# Editing a nanobody against galectin

The target is a galectin from therian mammals, possibly a single domain of it: MPVQFEAFCSGGLVPGWSLIVQGQSNSKDDEFEINFLSESGEIAFHFKPRFSNGTLIFNSFQGSRWGEEEVYNVFPLELKEPFEIEIFSDSEYFHVFIQENKVAQYEHRLKPLASITKVDGRL

The starting nanobody, numbered sequentially along the chain like the target: QVQLQESGGGLVQPGGSLRLSCAASGSTISGKYVGWYRQAPGKQREPVAISFIENITAYAEPVKGRFTISRDNAQNKVYLQMNSLKPEDTAVYYCWLFDKDLGRRSWGQGTQVTVSS

Predicted complex (target, then binder):
């Protein structure tokens, strides 16, 4: 079952916040993802590490369709090792850090940011 | 009905540390969002740190890397470890709890933190 929680209940996403997610993946077949969502279920920020080919996948889901994928080939996650992922949001980008190293940035596609009220983690 | 009581505030020099505690009564904090807000004189109350579940936390940029939120569900307490304190951290710090199932927010009375030489 996906774990869903309301990360921004005080008026949605505010620039200047960092979300810290700690976890561990034990198999290449383990899929996890982090999604930032609106109340209507649009996905402002979809982040999916793929252990099978060592890539980081970013996208958004609006108007009942996915946008263009952004793919990064930097993959600092290791199976069976604890990880820490930070997602820092400013007014222009989501900035993604893994093990304290910046690995990606993702320009905001869904606005206003205040409409982003939930985080969904399939860990 | 949840009641929240903060403690651990005080006067500290720049670069110093403080640990704030929040004791909850009237309901468990388990399964609820808990956190800390602060309000400096003449400013709006702002969020500082929130624990959503044990392994998922959020921090405001000015405190990230210096402050650490933690929770003890068994003792029904929330903590804020504040390191490398700066004068701009001077504020009243409020413990906060949100019960998403009831749509209810609860606030503590606040504890003063003053960072000054």
């Amino acid at each position: 079952m996906p774990v869903q929680f309301e990360a921004f209940c005080s008026g949605g996403l505010v620039p200047g916040w960092s979300l810290i997610v700690q976890g561990q993946s034990n198999s290449k077949d383990d899929e996890f993802e982090i999604n930032f969502l609106s109340e209507s279920g649009e996905i402002a920020f979809h982040f999916k590490p793929r252990f099978s080919n060592g890539t980081l996948i970013f996208n958004s889901f609006q108007g009942s369709r996915w946008g263009e994928e952004e793919v990064y080939n930097v993959f600092p996650l290791e199976l069976k090792e604890p990880f820490e992922i930070e997602i820092f949001s400013d007014s222009e980008y989501f900035h993604v850090f893994i093990q304290e190293n910046k690995v990606a940035q993702y320009e905001h596609r869904l606005k206003p940011l205040a409409s982003i009220t939930k985080v969904d983690g399939r860990l | 009905q949840v009641q929240l009581q903060e403690s651990g505030g005080g006067l500290v020099q720049p670069g110093g540390s403080l640990r704030l505690s929040c004791a909850a009564s009237g309901s468990t904090i388990s399964g609820k969002y808990v956190g800390w807000y602060r309000q400096a004189p003449g400013k709006q109350r702002e969020p500082v740190a929130i624990s959503f579940i044990e392994n998922i936390t959020a921090y405001a940029e000015p405190v990230k890397g210096r402050f650490t939120i933690s929770r003890d569900n068994a003792q029904n307490k929330v903590y804020l470890q504040m390191n490398s304190l700066k004068p701009e951290d001077t504020a009243v710090y409020y413990c906060w709890l949100f019960d998403k199932d009831l749509g209810r927010r609860s606030w503590g009375q606040g504890t003063q933190v003053t960072v000054s030489s």

Every structure and outcome here is computed, and none comes from measurement.

## Design 1: T57->D

T57 in CDR2 makes a backbone-to-backbone hydrogen bond with target I20. Carrying T57->D, the binder is predicted to bind far more weakly than the starting design. No reliable pose emerges. Aspartate is a poor strand former and may disturb the backbone pairing.

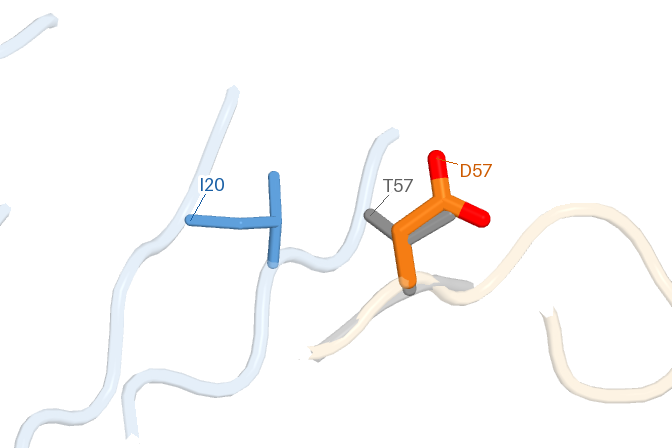
T57->D overlaid on the earlier pose near target I20, with the old side chain gray, the new one orange and the target blue. Here and below, any dashes link polar atoms that lie close in one sampled model; the text follows the consensus of the predictions, so the two can differ.

## Design 2: I50->R + I56->R

In CDR2, I50 rests against target W17, and I56 against target F5 and L19. Predicted affinity drops sharply, and the binder's placement becomes uncertain. Long, charged side chains probably suit this hydrophobic surface poorly, though neither edit is tested alone.

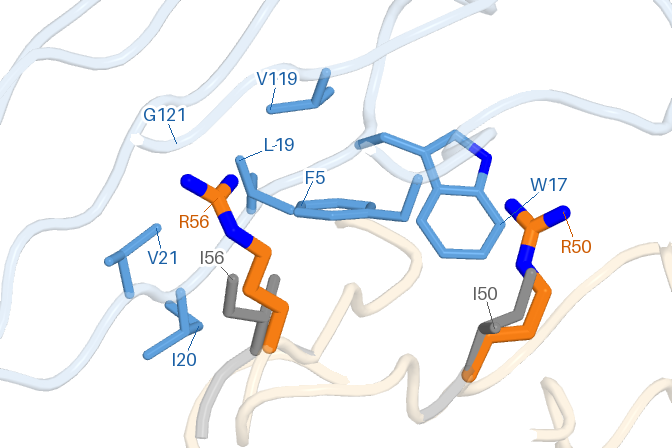
I50->R + I56->R overlaid on the earlier pose, near target F5, W17 and L19.

## Design 3: F52->M + R105->T

F52 in CDR2 covers target F5, A7 and L19, while R105 in CDR3 grazes target S10. With these edits, predicted binding weakens. There is no dependable pose to inspect. Flexible methionine may fit the patch less well, but the edits cannot be separated.

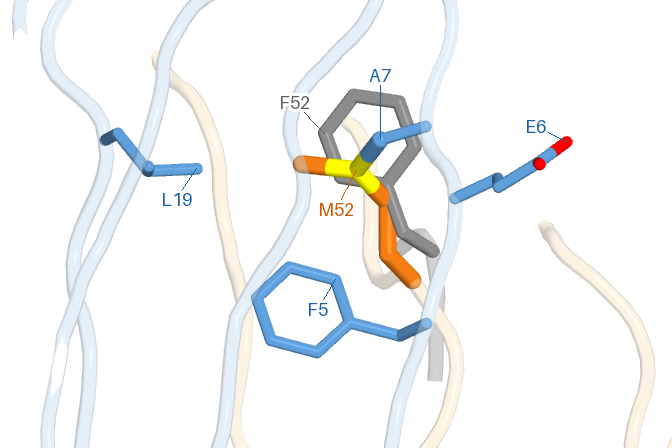
F52->M beside target F5, E6, A7 and L19.

## Design 4: F52->T + N55->G

F52 lies on target F5, A7 and L19. N55, also in CDR2, touches target Q22 and hydrogen-bonds to its backbone. This variant is expected to lose affinity, and its pose is unresolved. Both edits remove side-chain bulk, and polar threonine may cover the hydrophobic patch poorly.

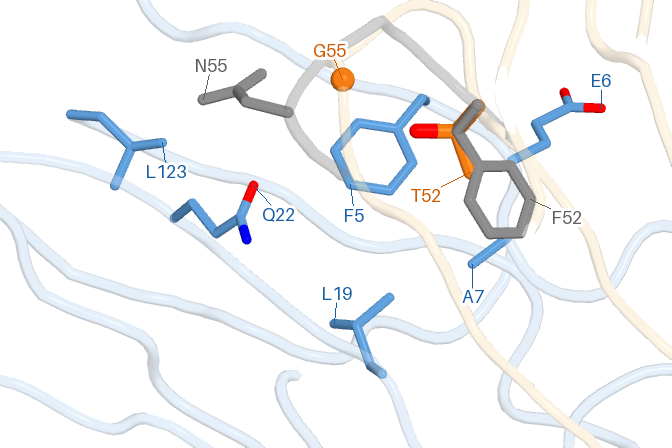
F52->T + N55->G overlaid on the earlier pose, near target F5, A7, L19 and Q22.

## Design 5: Y33->L + F52->W + F98->I

Y33 in CDR1 leans on target F5 and E6 and hydrogen-bonds to the E6 backbone. F52 covers the neighbouring patch, and F98 in CDR3 meets target C9. This variant binds worse in the prediction and finds no convincing pose. Leucine cannot supply the side-chain hydrogen bond and tryptophan may be too large, but the cause is unassigned.

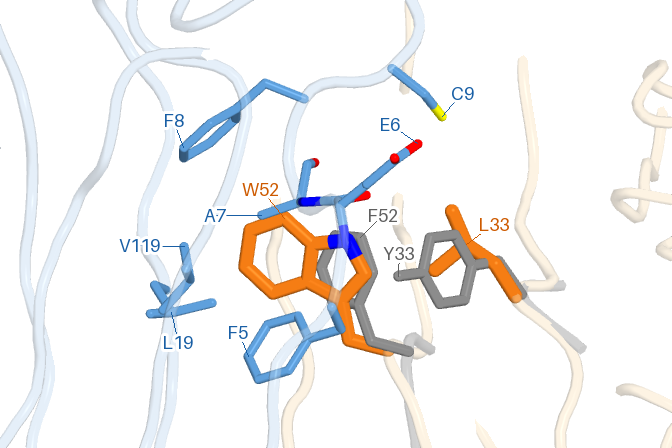
F52->W + Y33->L overlaid on the earlier pose, near target F5, E6, A7 and L19.

## Design 6: Y33->N + N55->S + F98->W

The old residues meet target F5 and E6 (Y33), Q22 (N55) and C9 (F98). With these edits in place, the binder is predicted to outbind the starting design, and it becomes the incumbent.

N33 hydrogen-bonds to the backbone of target E6 and A7, S55 keeps the backbone pairing with target Q22, and W98 has no stable contact. Binder I56 also reaches target L123, and binder A60 meets target W17. Asparagine's short amide plausibly suits the exposed strand backbone, although the gain belongs to the edits together.

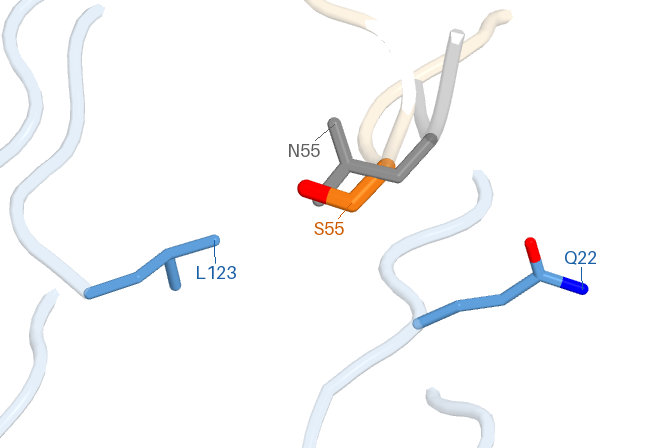
N55->S beside target Q22 and L123.

## Design 7: F52->I + R105->I

In the incumbent, F52 touches target F5, L19 and V119, and R105 only brushes target F8, C9 and S10. Predicted affinity improves greatly, and both edits are carried forward.

I52 sits against target F5 and A7, while I105 makes no lasting contact. Binder N33 gains a hydrogen bond to the target F8 backbone, and binder K100 meets target E6. A compact, branched hydrophobe at 52 may let the neighbouring loops settle closer, but removing the arginine could also contribute.

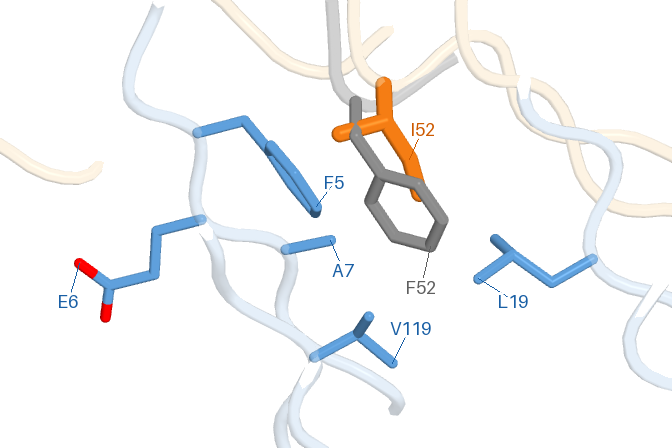
F52->I beside target F5, A7, L19 and V119.

## Design 8: S55->T

S55 touches target Q22 and pairs with its backbone. With S55->T, predicted binding holds roughly steady, and the incumbent stays. Threonine keeps the same contacts, probably because the hydrogen bond uses main-chain atoms and is indifferent to an extra methyl group.

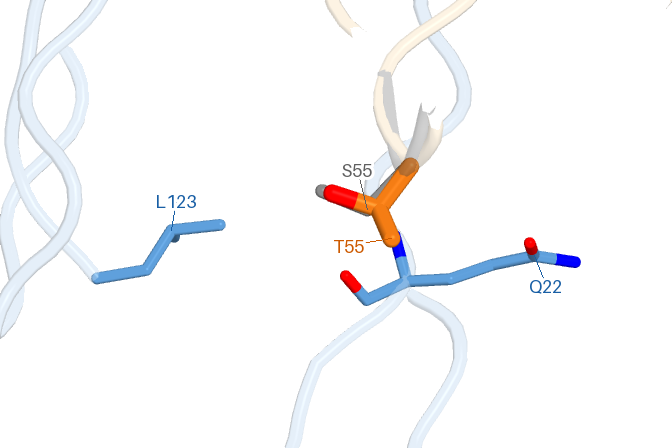
S55->T beside target Q22 and L123.

## Design 9: N33->Y

N33 hydrogen-bonds to the backbone of target E6 and F8 and lies against target A7. The N33->Y variant is expected to lose much of its affinity.

The restored tyrosine only skims target E6. Binder W98 loses target A7 and binder K100 loses its packing against target E6, although binder K64 gains contact with target E86. This single edit shows that asparagine matters in the incumbent, probably because a bulky ring cannot place a hydrogen-bonding group so close to the strand.

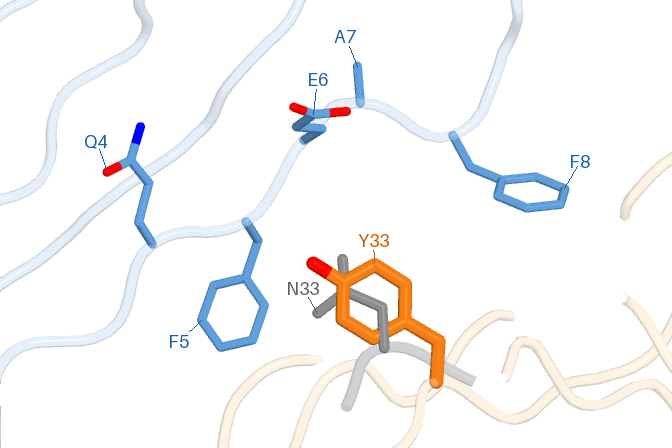
N33->Y beside target E6, A7 and F8.

## Design 10: N33->S + I52->F + T57->E

N33 bonds to the backbone of target E6 and F8, I52 contacts target F5 and A7, and T57 pairs with target I20. The modelled result is far worse binding.

S33 makes only faint contact with target A7 and F8. F52 meets target A7, L19 and V119 but not F5. E57 keeps the backbone bond and lies against target I20, so an acid here need not break the pairing. Binder S55 and W98 lose their packing against target Q22 and A7, respectively. Serine may be too short to replace asparagine, though any of the edits could be responsible.

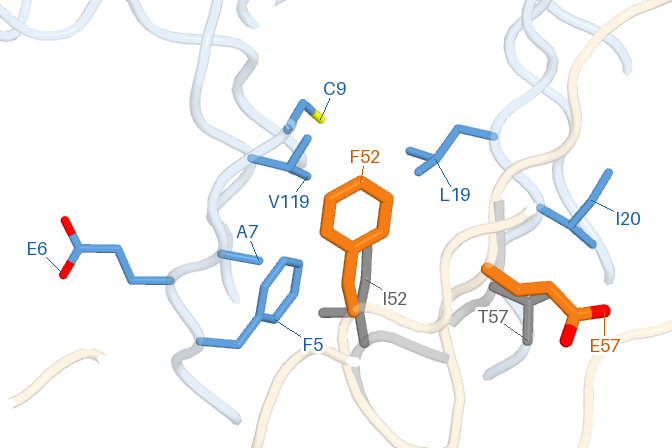
I52->F + T57->E near target F5, A7, L19, I20 and V119.

## Design 11: I56->Y + Y59->V + W98->F

I56 nestles among target F5, L19, V21 and L123. Y59 in CDR2 pairs with the target S18 backbone and covers target I20, and W98 touches target A7 and F8. With these edits in place, the binder is predicted to fall far short of the incumbent. No trustworthy pose results. Crowding at 56 and lost cover over target I20 are both plausible causes.

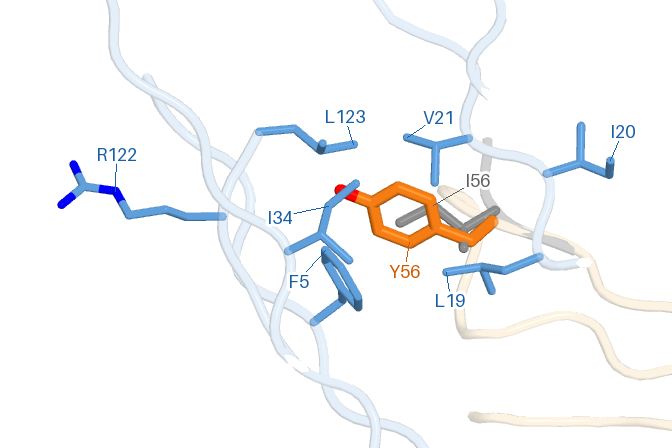
I56->Y overlaid on the earlier pose, near target F5, L19, V21 and L123.

## Design 12: K100->R

K100 in CDR3 lies against target E6 and forms a salt bridge with it. Carrying K100->R, the binder forms a much weaker predicted interaction than the incumbent does.

R100 holds no consistent contact. Binder N33 also loses its bond to the target E6 backbone, and binder W98 loses target A7. Charge alone seems insufficient, and the broader guanidinium group may unsettle the nearby contacts.

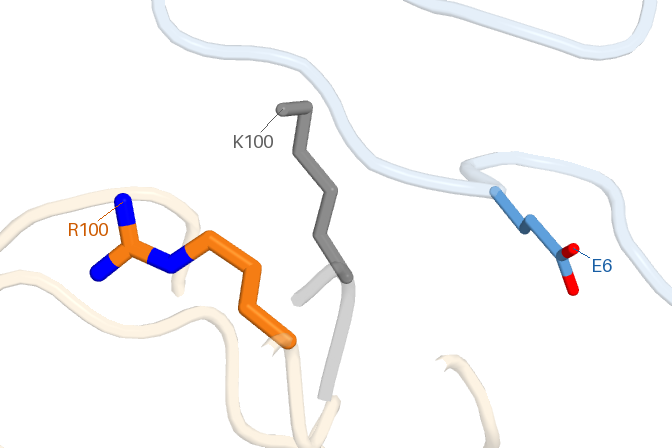
K100->R beside target E6.

## Design 13: I53->G

I53 in CDR2 rests on target F5. Computed affinity worsens sharply, and the pose is no longer well defined. Glycine removes a hydrophobic contact and makes the loop more flexible, either of which could explain the loss.

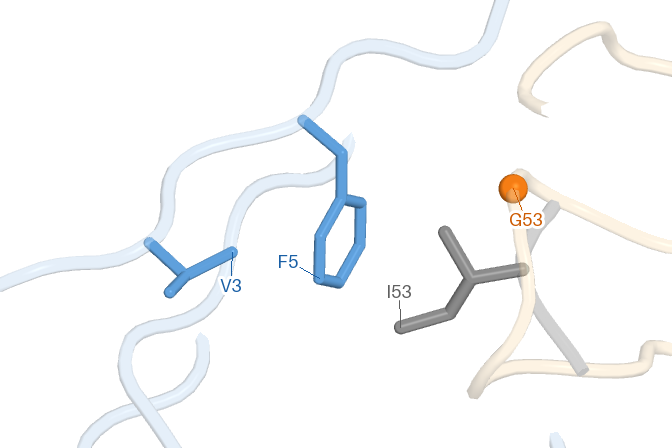
I53->G beside target V3 and F5.

## Design 14: I56->S

I56 fills the space between target F5, L19, V21 and L123. With I56->S, predicted binding weakens greatly, and no credible pose remains. A small, polar side chain probably leaves this hydrophobic cluster underfilled.

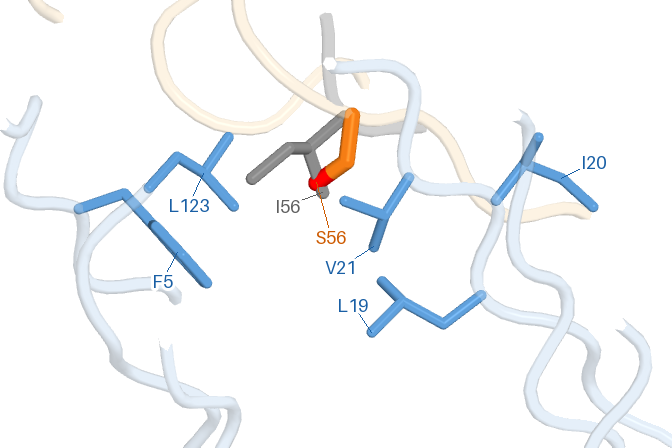
I56->S overlaid on the earlier pose, near target F5, L19, V21 and L123.

## Design 15: I56->V

The edit again replaces the isoleucine that contacts target F5, L19, V21 and L123. The I56->V variant is expected to gain affinity, and it becomes the incumbent.

V56 keeps target F5, L19 and V21 and gives up L123, so the contacts do not explain the gain. Valine stays hydrophobic and branched, unlike serine, arginine or tyrosine, and its smaller size may fit with less strain.

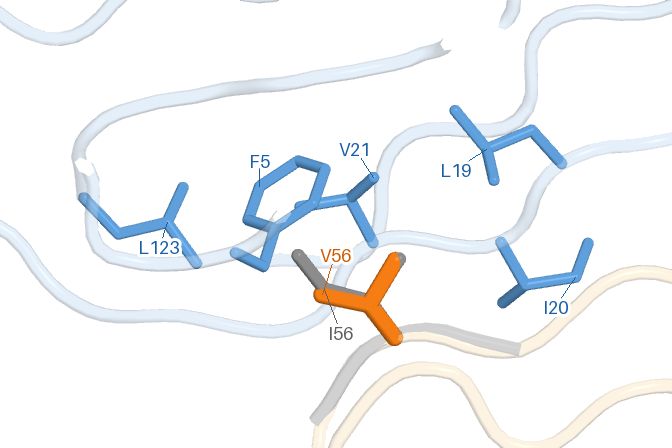
I56->V beside target F5, L19, V21 and L123.

## Design 16: S55->G + W98->F

S55 touches and pairs with target Q22, and W98 contacts target F8. In the prediction this variant binds about as well as the incumbent, which is retained.

G55 keeps the backbone bond, F98 has no persistent contact, and binder V56 loses target L19. Neither replaced side chain seems essential. Glycine's tolerance here hints that F52->T was the costlier edit in design 4, though the background differs.

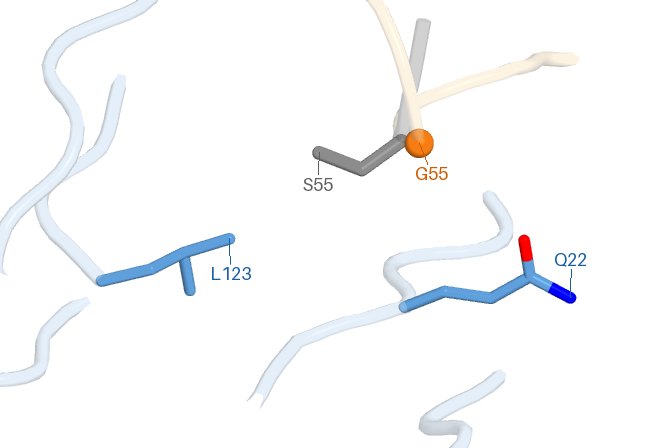
S55->G beside target Q22 and L123.

## What this target wants

The best design is design 15, which carries Y33->N + F52->I + N55->S + I56->V + F98->W + R105->I. It is predicted to bind far better than the start, with a confidently modelled interface.

Its sequence: QVQLQESGGGLVQPGGSLRLSCAASGSTISGKNVGWYRQAPGKQREPVAISIIESVTAYAEPVKGRFTISRDNAQNKVYLQMNSLKPEDTAVYYCWLWDKDLGRISWGQGTQVTVSS

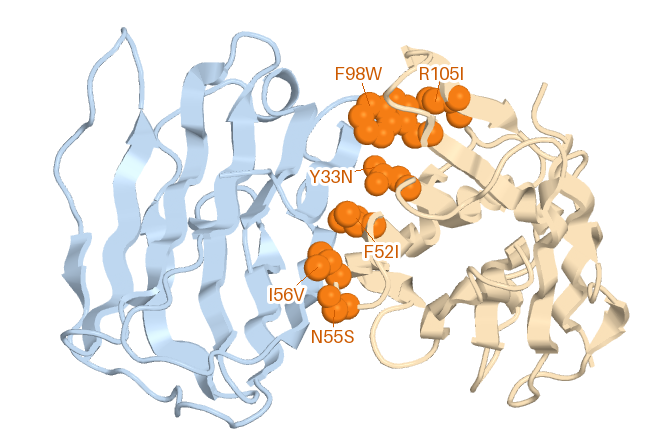
The final complex, with the target pale blue, the binder pale orange and side chains that differ from the start as orange spheres.

The predictions favor a binder that runs alongside a target strand. Binder S55, T57, Y59 and framework E61 pair backbone to backbone with target Q22, I20, S18 and G16, respectively. Position 55 accepts serine, threonine or glycine, while threonine is the safest choice at 57.

Beside that pairing, the models favor compact, branched hydrophobes. Binder I52, I53 and V56 gather around target F5, with I52 extending to target A7 and V56 to target L19 and V21. Binder P47, I50 and A58 cover target W17, and binder K64 forms a salt bridge with target E86, though none of these is tested alone.

At binder position 33, the predictions favor asparagine, which reaches the target E6 backbone. Position 98 appears to accept tryptophan or phenylalanine. Lysine is preferred to arginine at 100, although its contact with target E6 is not evident in the final model.

The single edits predicted to hurt are tyrosine at 33, glycine at 53, serine at 56, aspartate at 57 and arginine at 100. Combined edits also suggest, less firmly, avoiding arginine at 50 and 56 and large aromatic rings at 52 and 56.